# Engineering a nanobody against CyaY

The target is the bacterial iron-sulfur cluster assembly protein CyaY.

Target sequence: MNSHALDDSRYHTLADATFARIEQRLDDADLDFEVSGGVLTIEMDDGSKIILNRQPPVHEIWLAAKSGGFHFAWDGERWFSKRESASLDELLHRCIRLQGGPELGAP

Starting nanobody, numbered sequentially rather than by an antibody scheme: EVKLVESGGGLVQPGGSLRLSCAASGSIFSFLEVGWYRQTPGKQRDLVADIRRGGETNYGDSVKGRFTISRDNTKNTVYLQMNSLKPEDTAVYYCYGNGLSRGAYWGQGTQVTVSS

Here is the predicted structure of the unmutated complex.
């Protein structure tokens, strides 16, 4: 296994751990969210949504928010978007704040 | 239920052109972005191009200057114009959409083969 690519098993392990951690952060911030079919949907007070889902075919996690759609790949330490020069945790927090949500605790 | 259907793949000689289409069964404006990934045997899918709802485009490094992504609002269709094709462009091309309703969608793929 070269260091640039994940195999499917490693991808799923990392993604599952990431989703569990994010769900805990959302719970800690008293945000309403639902998980169905591997998709995490955050319900914002203004009626908007933020959606986080797994993308196994590309070994990515995708985020959809009012501000846009974002793709994150594992870089060996974190889920990172080269296009946005930001981590998943940074962008999720930013999207929540832009849609009227609270500060999140540290990841 | 939104479905994405690719078309336009085929066999072409090096230096040739193809235009791929990705038609959505629902409104394409329900997606924050729509685009294309491609996959060669034994490799991960690579980003080819995407277009955001506001019109901003993004391209993978290996296709910049040769490929152009566009959309037709009246037909709910995204296009990928592929010019100056090379053997290394041979792949299955997958359309995708990333949206606020039910997350993201993938098409079934269309084969592009560039061979002399």
């Amino acid at each position: 296994m070269n260091s640039h690519a994940l195999d499917d098993s490693r991808y799923h392990t990392l993604a599952d751990a990431t989703f569990a951690r994010i769900e805990q952060r959302l719970d800690d911030a008293d945000l309403d969210f639902e998980v169905s079919g591997g998709v995490l949907t955050i319900e914002m007070d203004d009626g908007s949504k933020i959606i986080l889902n797994r993308q196994p075919p590309v070994h990515e996690i995708w985020l959809a928010a009012k501000s846009g759609g974002f793709h994150f790949a594992w870089d060996g330490e974190r889920w990172f978007s080269k296009r946005e020069s930001a981590s998943l945790d940074e962008l999720l927090h930013r999207c929540i704040r832009l849609q009227g949500g609270p500060e999140l605790g540290a990841p | 239920e939104v479905k994405l259907v690719e078309s336009g793949g085929g066999l072409v000689q090096p230096g040739g052109s193809l235009r791929l289409s990705c038609a959505a069964s629902g409104s394409i404006f329900s997606f924050l972005e729509v685009g294309w990934y491609r996959q060669t045997p034994g490799k991960q899918r690579d980003l080819v191009a995407d277009i955001r709802r506001g019109g901003e485009t993004n391209y993978g490094d290996s296709v910049k200057g040769r490929f152009t992504i566009s959309r037709d609002n009246t037909k709910n269709t995204v296009y990928l114009q592929m010019n100056s094709l090379k053997p290394e462009d041979t792949a299955v091309y997958y359309c995708y959409g990333n949206g606020l309703s039910r997350g993201a969608y993938w098409g079934q793929g269309t084969q592009v083969t560039v061979s002399s």

Every structure and effect described here comes from a computed model of the interface, not from measurement.

## CDR3 and the strands around target W62

Step 1 changes the binder's CDR3, with N to P at position 98 and G to R at position 99. N98 rests against target W62, while G99 only brushes target I51 and A64. In this variant, the predicted bond with the target is weaker than in the starting design, which remains the running best. The new residues make much the same contacts, but binder E33 loses its packing against target G69 and H71. A less flexible loop may disturb the neighbouring CDR1.

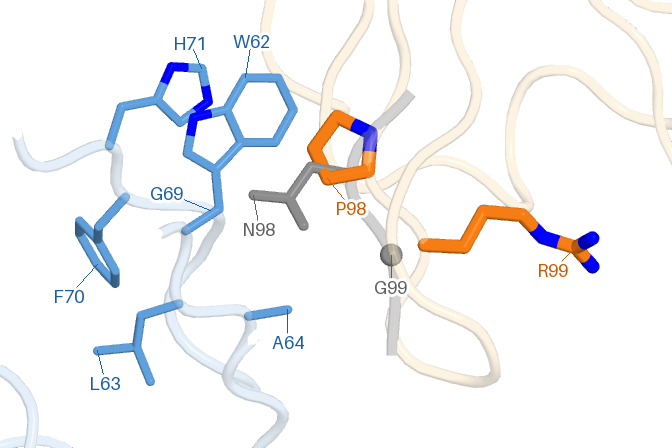
N to P at position 98 and G to R at position 99, with old side chains gray, new ones orange, and target residues including W62 and H71 blue. These views use one predicted model apiece and draw its polar contacts as dashes; the description keeps to bonds found in a majority of the models.

Step 2 substitutes E to S at position 56 in CDR2 and N to H at position 98. E56 forms a salt bridge with target R83, and N98 lies on target W62. The pair boosts predicted affinity and is carried forward. S56 hydrogen-bonds to target R83, while H98 adds packing against target A64 and G69 and a hydrogen bond to target H71. Histidine's compact polar ring plausibly suits this partly polar surface, although either substitution could be responsible.

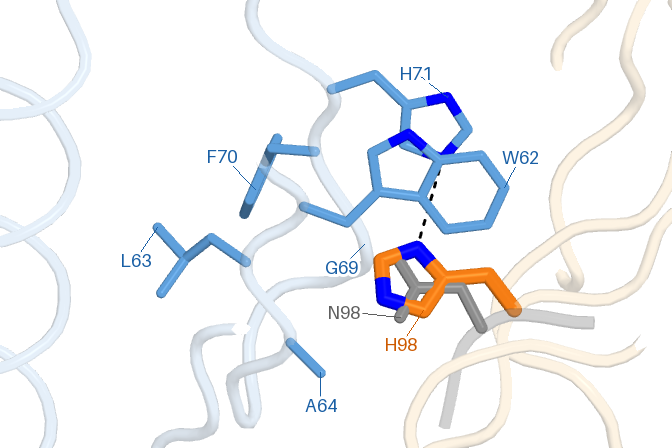
N to H at position 98, beside target W62, A64, G69 and H71.

Step 3 makes three substitutions: L to F at position 32 in CDR1, and Y to F at position 96 and S to W at position 101 in CDR3. L32 covers target A64, G68 and G69, Y96 meets target W62 and H71, and S101 grazes target I51. The model reports essentially unaltered binding, and the running best stands. Both phenylalanines keep their predecessors' packing, and W101 finds no steady partner. The tyrosine hydroxyl seems dispensable here.

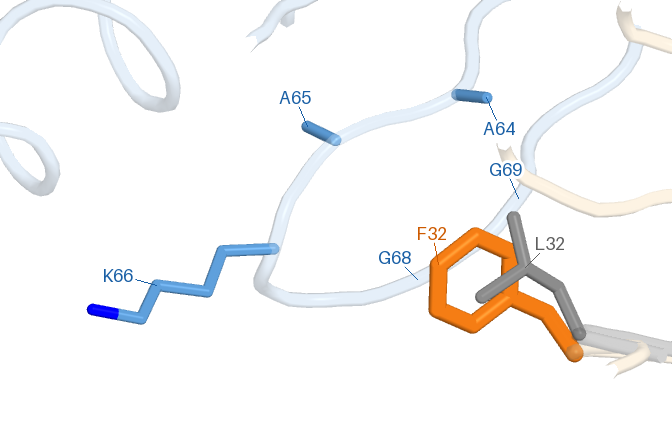
L to F at position 32, near target A64, G68 and G69.

## CDR1 and CDR2, facing target G69 and R83

Step 4 introduces E to D at position 33 and R to D at position 52. E33 hydrogen-bonds to target H71 and pairs with target R83. R52 bonds to the target's G69 backbone, packs against its F70 and like-charged R83, and forms a salt bridge with its E84. By prediction, these changes probably impair binding, and they are dropped. D52 pairs with target R83 and D33 turns to the target's G69 backbone, while binder L32 loses its packing. One new salt bridge may not repay so many losses.

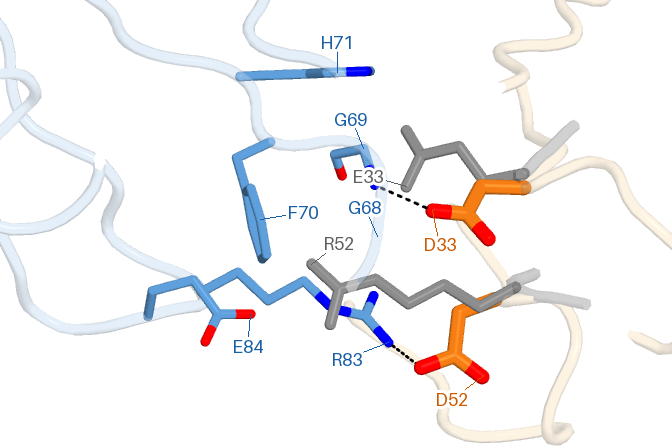
E to D at position 33 and R to D at position 52, with target G69, H71, R83 and E84.

Step 5 combines E to D at position 33 with G to D at position 103. E33 engages target H71 and R83, whereas G103 in CDR3 hardly reaches target N53. Note that the pair is expected to leave the complex about as strong, so it is not adopted. D33 again bonds to the target's G69 backbone, D103 has no steady contact, and binder L32 loses its packing. A new hydrogen bond from binder R102 to the target's S36 backbone may compensate.

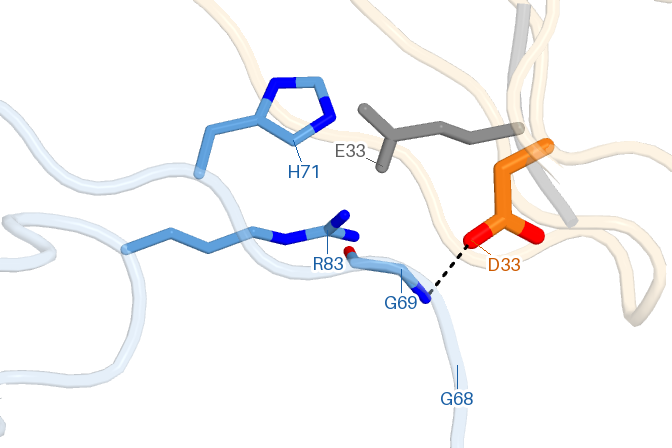
E to D at position 33, near target G69, H71 and R83.

Step 6 tries L to I at position 32, R to Y at position 52 and S to P at position 101. L32 sits on target A64, G68 and G69, R52 contacts target G69, F70, R83 and E84, and S101 skims target I51. Under these substitutions, modelled binding is worse, and none is kept. I32 loses target G69, Y52 only grazes it, and P101 stays peripheral. The cost may come from giving up arginine's contacts for little in return, along with the bond from binder Y37 to target E60.

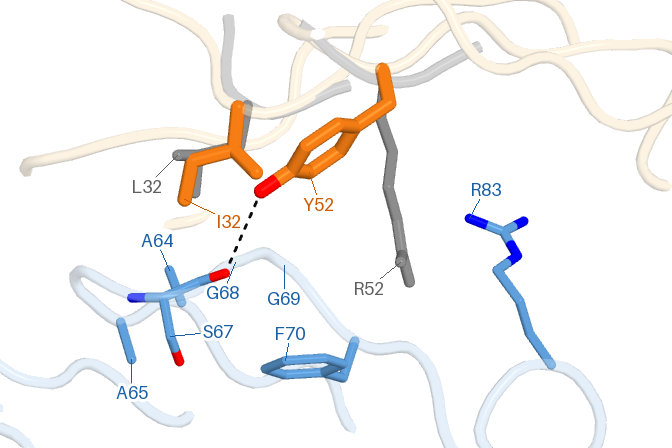
L to I at position 32 and R to Y at position 52, with target A64, G69, F70 and R83.

Step 7 brings L to P at position 32, D to F at position 50 and G to H at position 103. L32 covers the same target patch, D50 forms a salt bridge with target R83, and G103 brushes target N53. In this variant, the predicted bond is far weaker than in the running best, which is retained. The model cannot place the binder reliably, so there are no new contacts to explain the result.

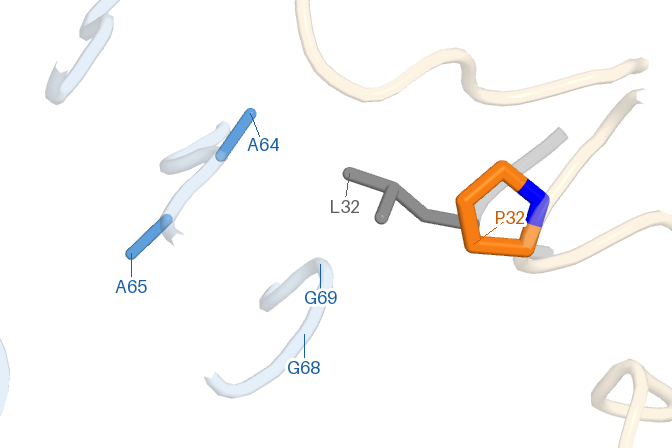
L to P at position 32, with target A64, A65, G68 and G69.

Step 8 substitutes V to M at position 34, R to D at position 52 and N to F at position 58. V34 has no steady target contact, R52 spans target G69, F70, R83 and E84, and N58 leans on target R83. Together they boost predicted affinity and enter the running best. F58 packs against target K82 and R83, D52 only just reaches target R83, and M34 still lacks a partner. Removing a positive charge beside these basic residues and laying a ring along their long side chains may both help, but neither effect is isolated.

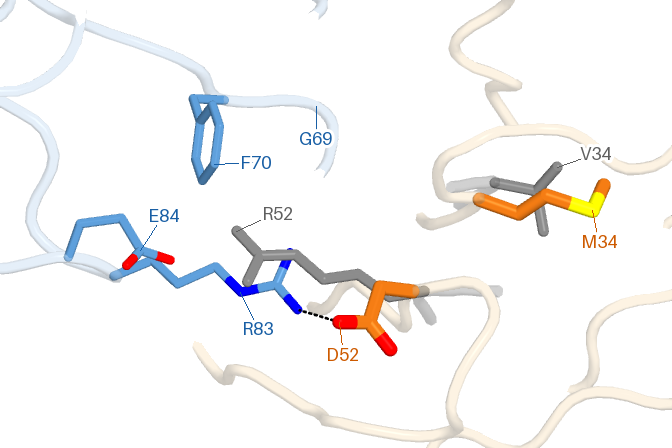
R to D at position 52 and V to M at position 34, with target G69, F70, R83 and E84.

Step 9 makes E to D at position 33, F to G at position 58 and A to P at position 104. E33 contacts target G69, H71 and R83, F58 lies along target K82 and R83, and A104 touches target W62. The model reports greatly impaired binding, and the variant is discarded. G58 scarcely meets target R83, D33 bonds to the target's G69 backbone, and P104 stays on target W62. The missing side chain at 58 and proline's backbone constraint are both plausible causes.

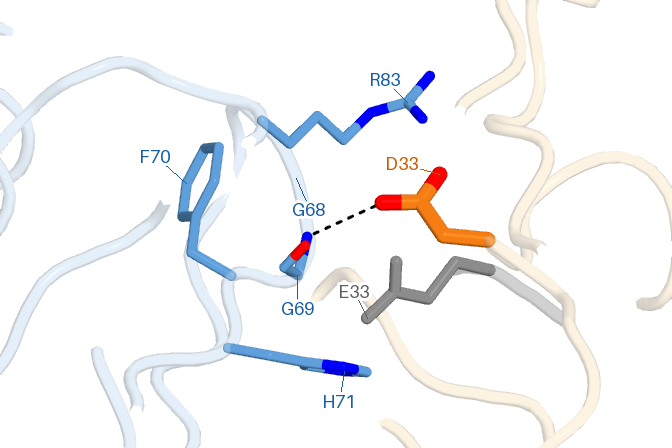
E to D at position 33, among target G69, F70, H71 and R83.

## Across the face, from target A64 to R83

Step 10 introduces D to N at position 50, Y to V at position 96 and L to F at position 100. D50 pairs with target R83, Y96 meets target W62 and H71, and L100 rests on target A64. By prediction, the set probably impairs binding severely, and it is dropped. N50 trades the salt bridge for a hydrogen bond and packing, V96 loses target H71, and F100 makes only glancing contact. The lost charge and the poorer packing could each contribute.

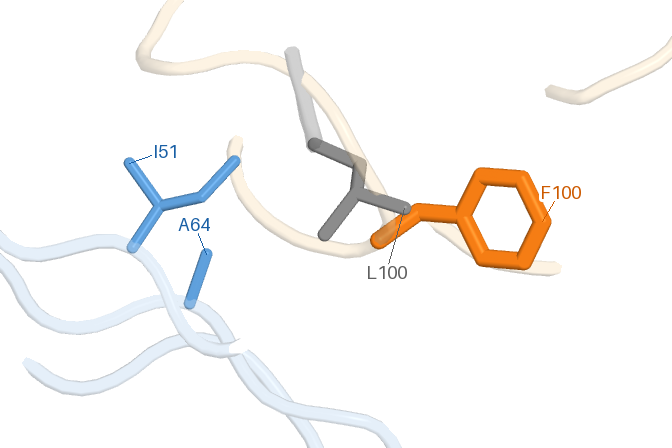
L to F at position 100, near target I51 and A64.

Step 11 tries S to E at position 56, H to Q at position 98 and L to N at position 100. S56 now has no steady contact, H98 covers target W62, A64 and G69, and L100 touches target A64. These changes are expected to weaken the complex and are not kept. Q98 hydrogen-bonds to target H71 and the target's L63 backbone, but neither it nor N100 packs firmly on target A64, and E56 finds no partner. The polar bonds apparently fail to replace the packing.

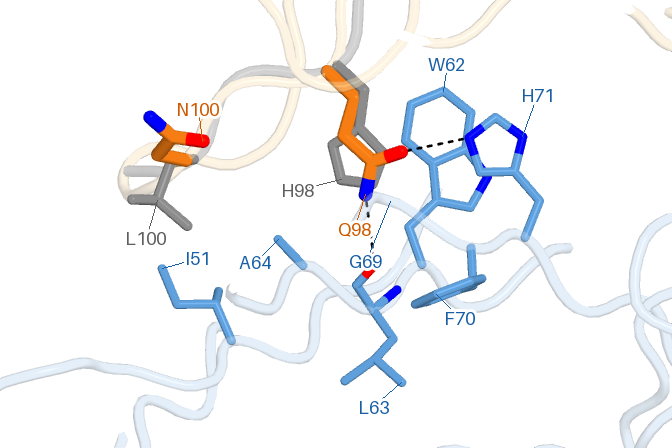
H to Q at position 98 and L to N at position 100, with target W62, L63, A64 and H71.

Step 12 combines L to P at position 32, F to A at position 58 and G to L at position 103. L32 covers target A64, G68 and G69, F58 meets target K82 and R83, and G103 skims target N53 and W62. Under these substitutions, computed binding is worse, so the running best stands. P32 retains only target G68, A58 keeps both partners with a much smaller side chain, and L103 stays marginal. Reduced nonpolar contact is a likely reason.

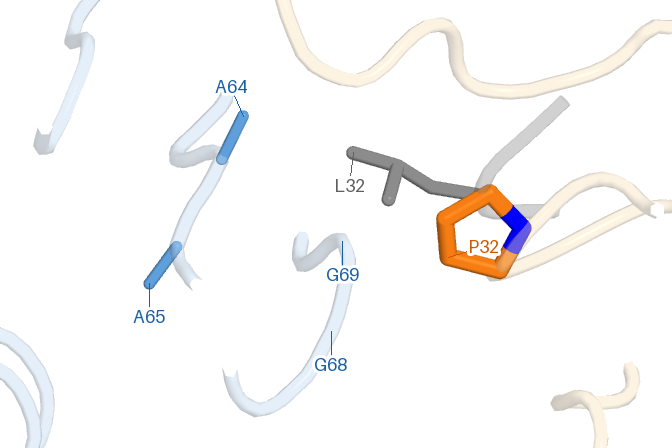
L to P at position 32, beside target A64, G68 and G69.

Step 13 changes D to M at position 50 and F to P at position 58. D50 pairs with target R83, and F58 lies against target K82 and R83. In this variant, the predicted bond is weaker than in the running best, which is retained. M50 merely grazes target H71 and R83, and P58 loses target K82. Methionine cannot form a salt bridge, which may explain part of the decline.

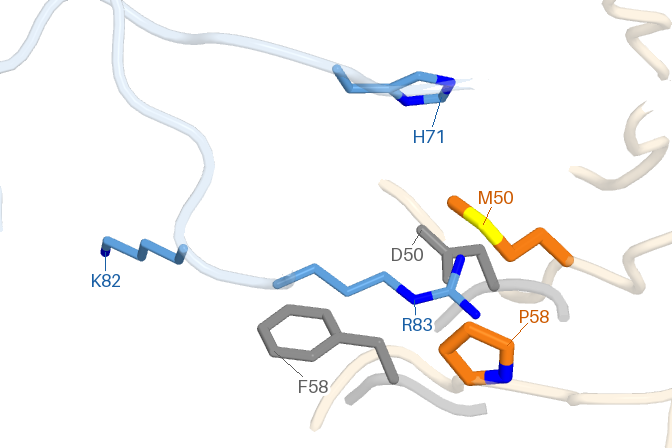
D to M at position 50 and F to P at position 58, with target H71, K82 and R83.

## The CDR3 flank and the surroundings of target H71

Step 14 substitutes F to S at position 29, R to L at position 102 and A to N at position 104. Only A104 has a steady contact, with target W62. The three boost predicted affinity and are carried forward. N104 also packs against target W62, while S29 and L102 have no steady partners. The contacts do not explain this gain.

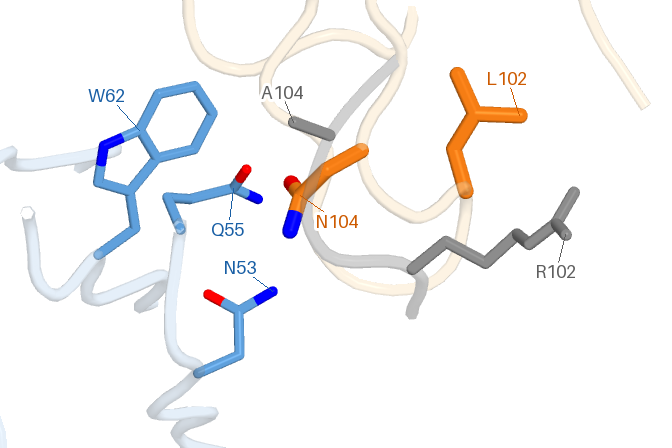
A to N at position 104 and R to L at position 102, with target N53, Q55 and W62.

Step 15 makes F to E at position 58, H to W at position 98 and N to Q at position 104. F58 meets target K82 and R83, H98 covers target W62, A64 and G69, and N104 touches target W62. The model reports greatly impaired binding, and the set is discarded. E58 loses target K82, and Q104 exchanges its packing for a hydrogen bond to target N53. W98 adds target L63, but binder L32 and E33 stop packing on target G69, suggesting that the larger ring crowds its neighbours.

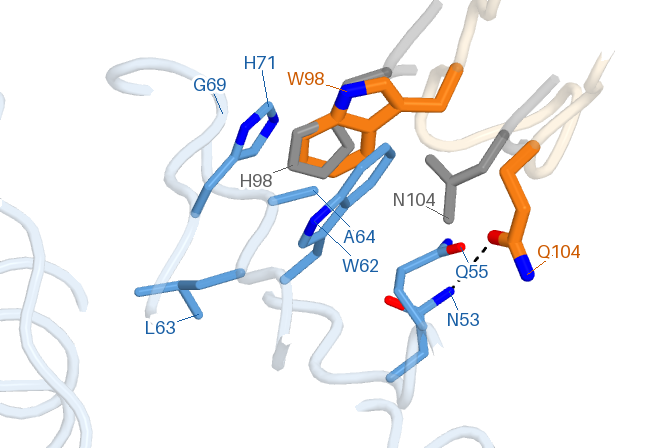
H to W at position 98 and N to Q at position 104, with target N53, W62, L63 and G69.

Step 16 pairs E to N at position 33 with F to E at position 58. E33 contacts target G69, H71 and R83, and F58 contacts target K82 and R83. By prediction, the pair probably makes little difference, and the running best stands. N33 packs against target G69 and bonds to its backbone, E58 rests on target R83, and binder H98 regains its bond to target H71. Glutamate is thus tolerated at 58 here, which hints that position 98 or 104 caused the previous loss.

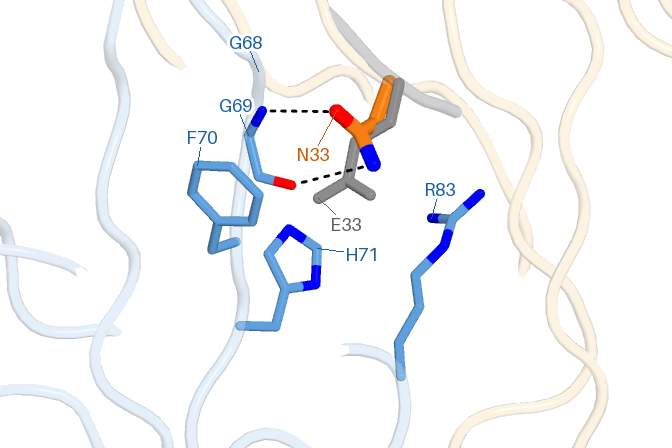
E to N at position 33, near target G69, H71 and R83.

Step 17 tries F to G at position 58 and N to P at position 104. F58 lies along target K82 and R83, and N104 on target W62. Note that the pair is expected to weaken the complex greatly, so it is dropped. G58 hardly reaches target R83, and although P104 meets target Q55 and W62, binder E33 loses its bond to target H71. Step 9 shares this glycine and proline, which points to one or both as the cause.

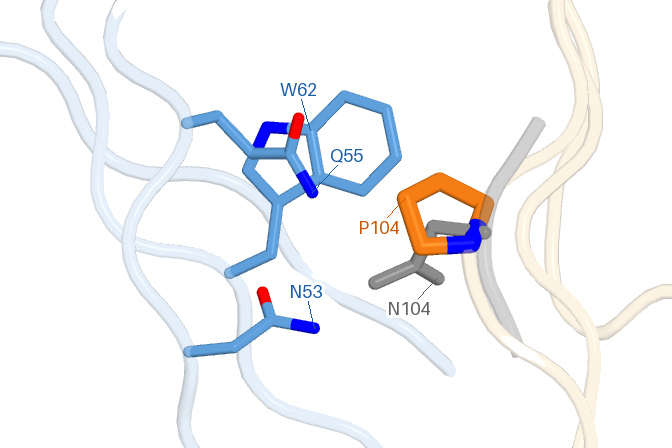
N to P at position 104, beside target N53, Q55 and W62.

Step 18 introduces E to H at position 33, F to W at position 58 and H to F at position 98. E33 engages target G69, H71 and R83, F58 meets target K82 and R83, and H98 covers target W62, A64 and G69. Under these substitutions, modelled binding is far worse, and none is kept. F98 spreads onto target L63, F70 and H71, and W58 keeps both partners, but H33 loses the salt bridge and the bond to target H71. Bulkier residues may touch more of the target while fitting it less well.

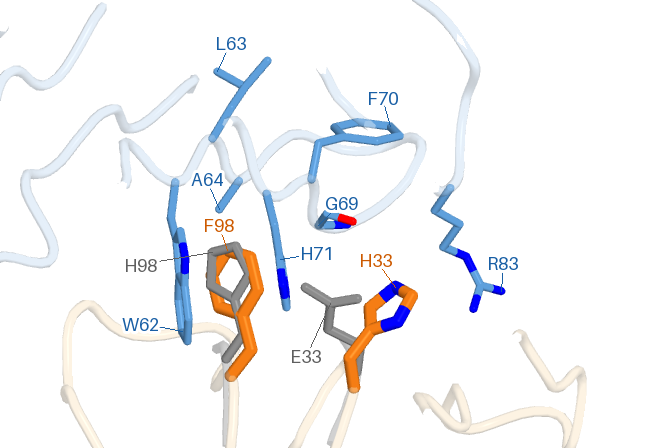
H to F at position 98 and E to H at position 33, with target W62, G69, H71 and R83.

Step 19 combines E to D at position 33 with R to S at position 53 in CDR2. E33 contacts target G69, H71 and R83, while R53 brushes target K66. In this variant, the predicted bond is stronger than in the running best, and both substitutions are kept. D33 and binder H98 both hydrogen-bond to target H71, and S53 has no steady contact. Removing a positive charge near target K66 may help. Aspartate at 33 comes with no gain in earlier steps, so any benefit from it likely depends on its neighbours.

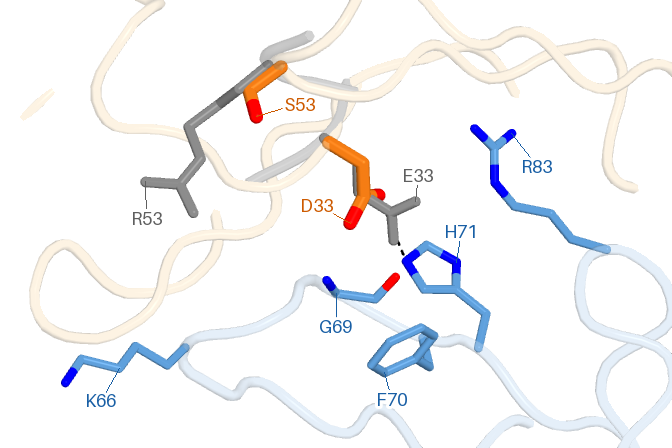
E to D at position 33 and R to S at position 53, with target K66, H71 and R83.

## The whole interface

The overall best design carries the substitutions of steps 2, 8, 14 and 19. It is predicted to bind far better than the start, with a confidently modelled interface.

Final sequence: EVKLVESGGGLVQPGGSLRLSCAASGSISSFLDMGWYRQTPGKQRDLVADIDSGGSTFYGDSVKGRFTISRDNTKNTVYLQMNSLKPEDTAVYYCYGHGLSLGNYWGQGTQVTVSS

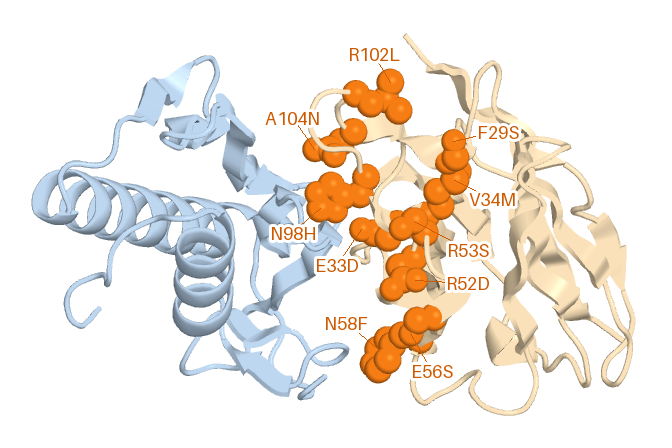
The final complex, with the target pale blue, the binder pale orange and side chains that differ from the start as orange spheres.

The predictions favor a binder that covers target W62 and H71 with rings and hydrogen-bonding groups. That means tyrosine or phenylalanine at position 96 and histidine at 98, supported by a small polar or acidic residue at 33 and asparagine at 104. Leucines at 32 and 100 cover the small residues around target A64. Binder framework residues Y37, Q44, R45 and W106 hold the target stretch from Q55 to W62, although no step varies them.

Near the target's basic K66, K82 and R83, the predictions favor less positive charge on CDR2: aspartate at 50 and, in suitable company, at 52, with serine at 53 and 56. Phenylalanine suits position 58 but does not appear essential.

The predictions disfavor replacing binder D50, putting tryptophan or phenylalanine at 98, shrinking 96 to valine or 58 to glycine, and placing proline in the contacting loops. Because every step changes several residues, these preferences are inferred from combinations.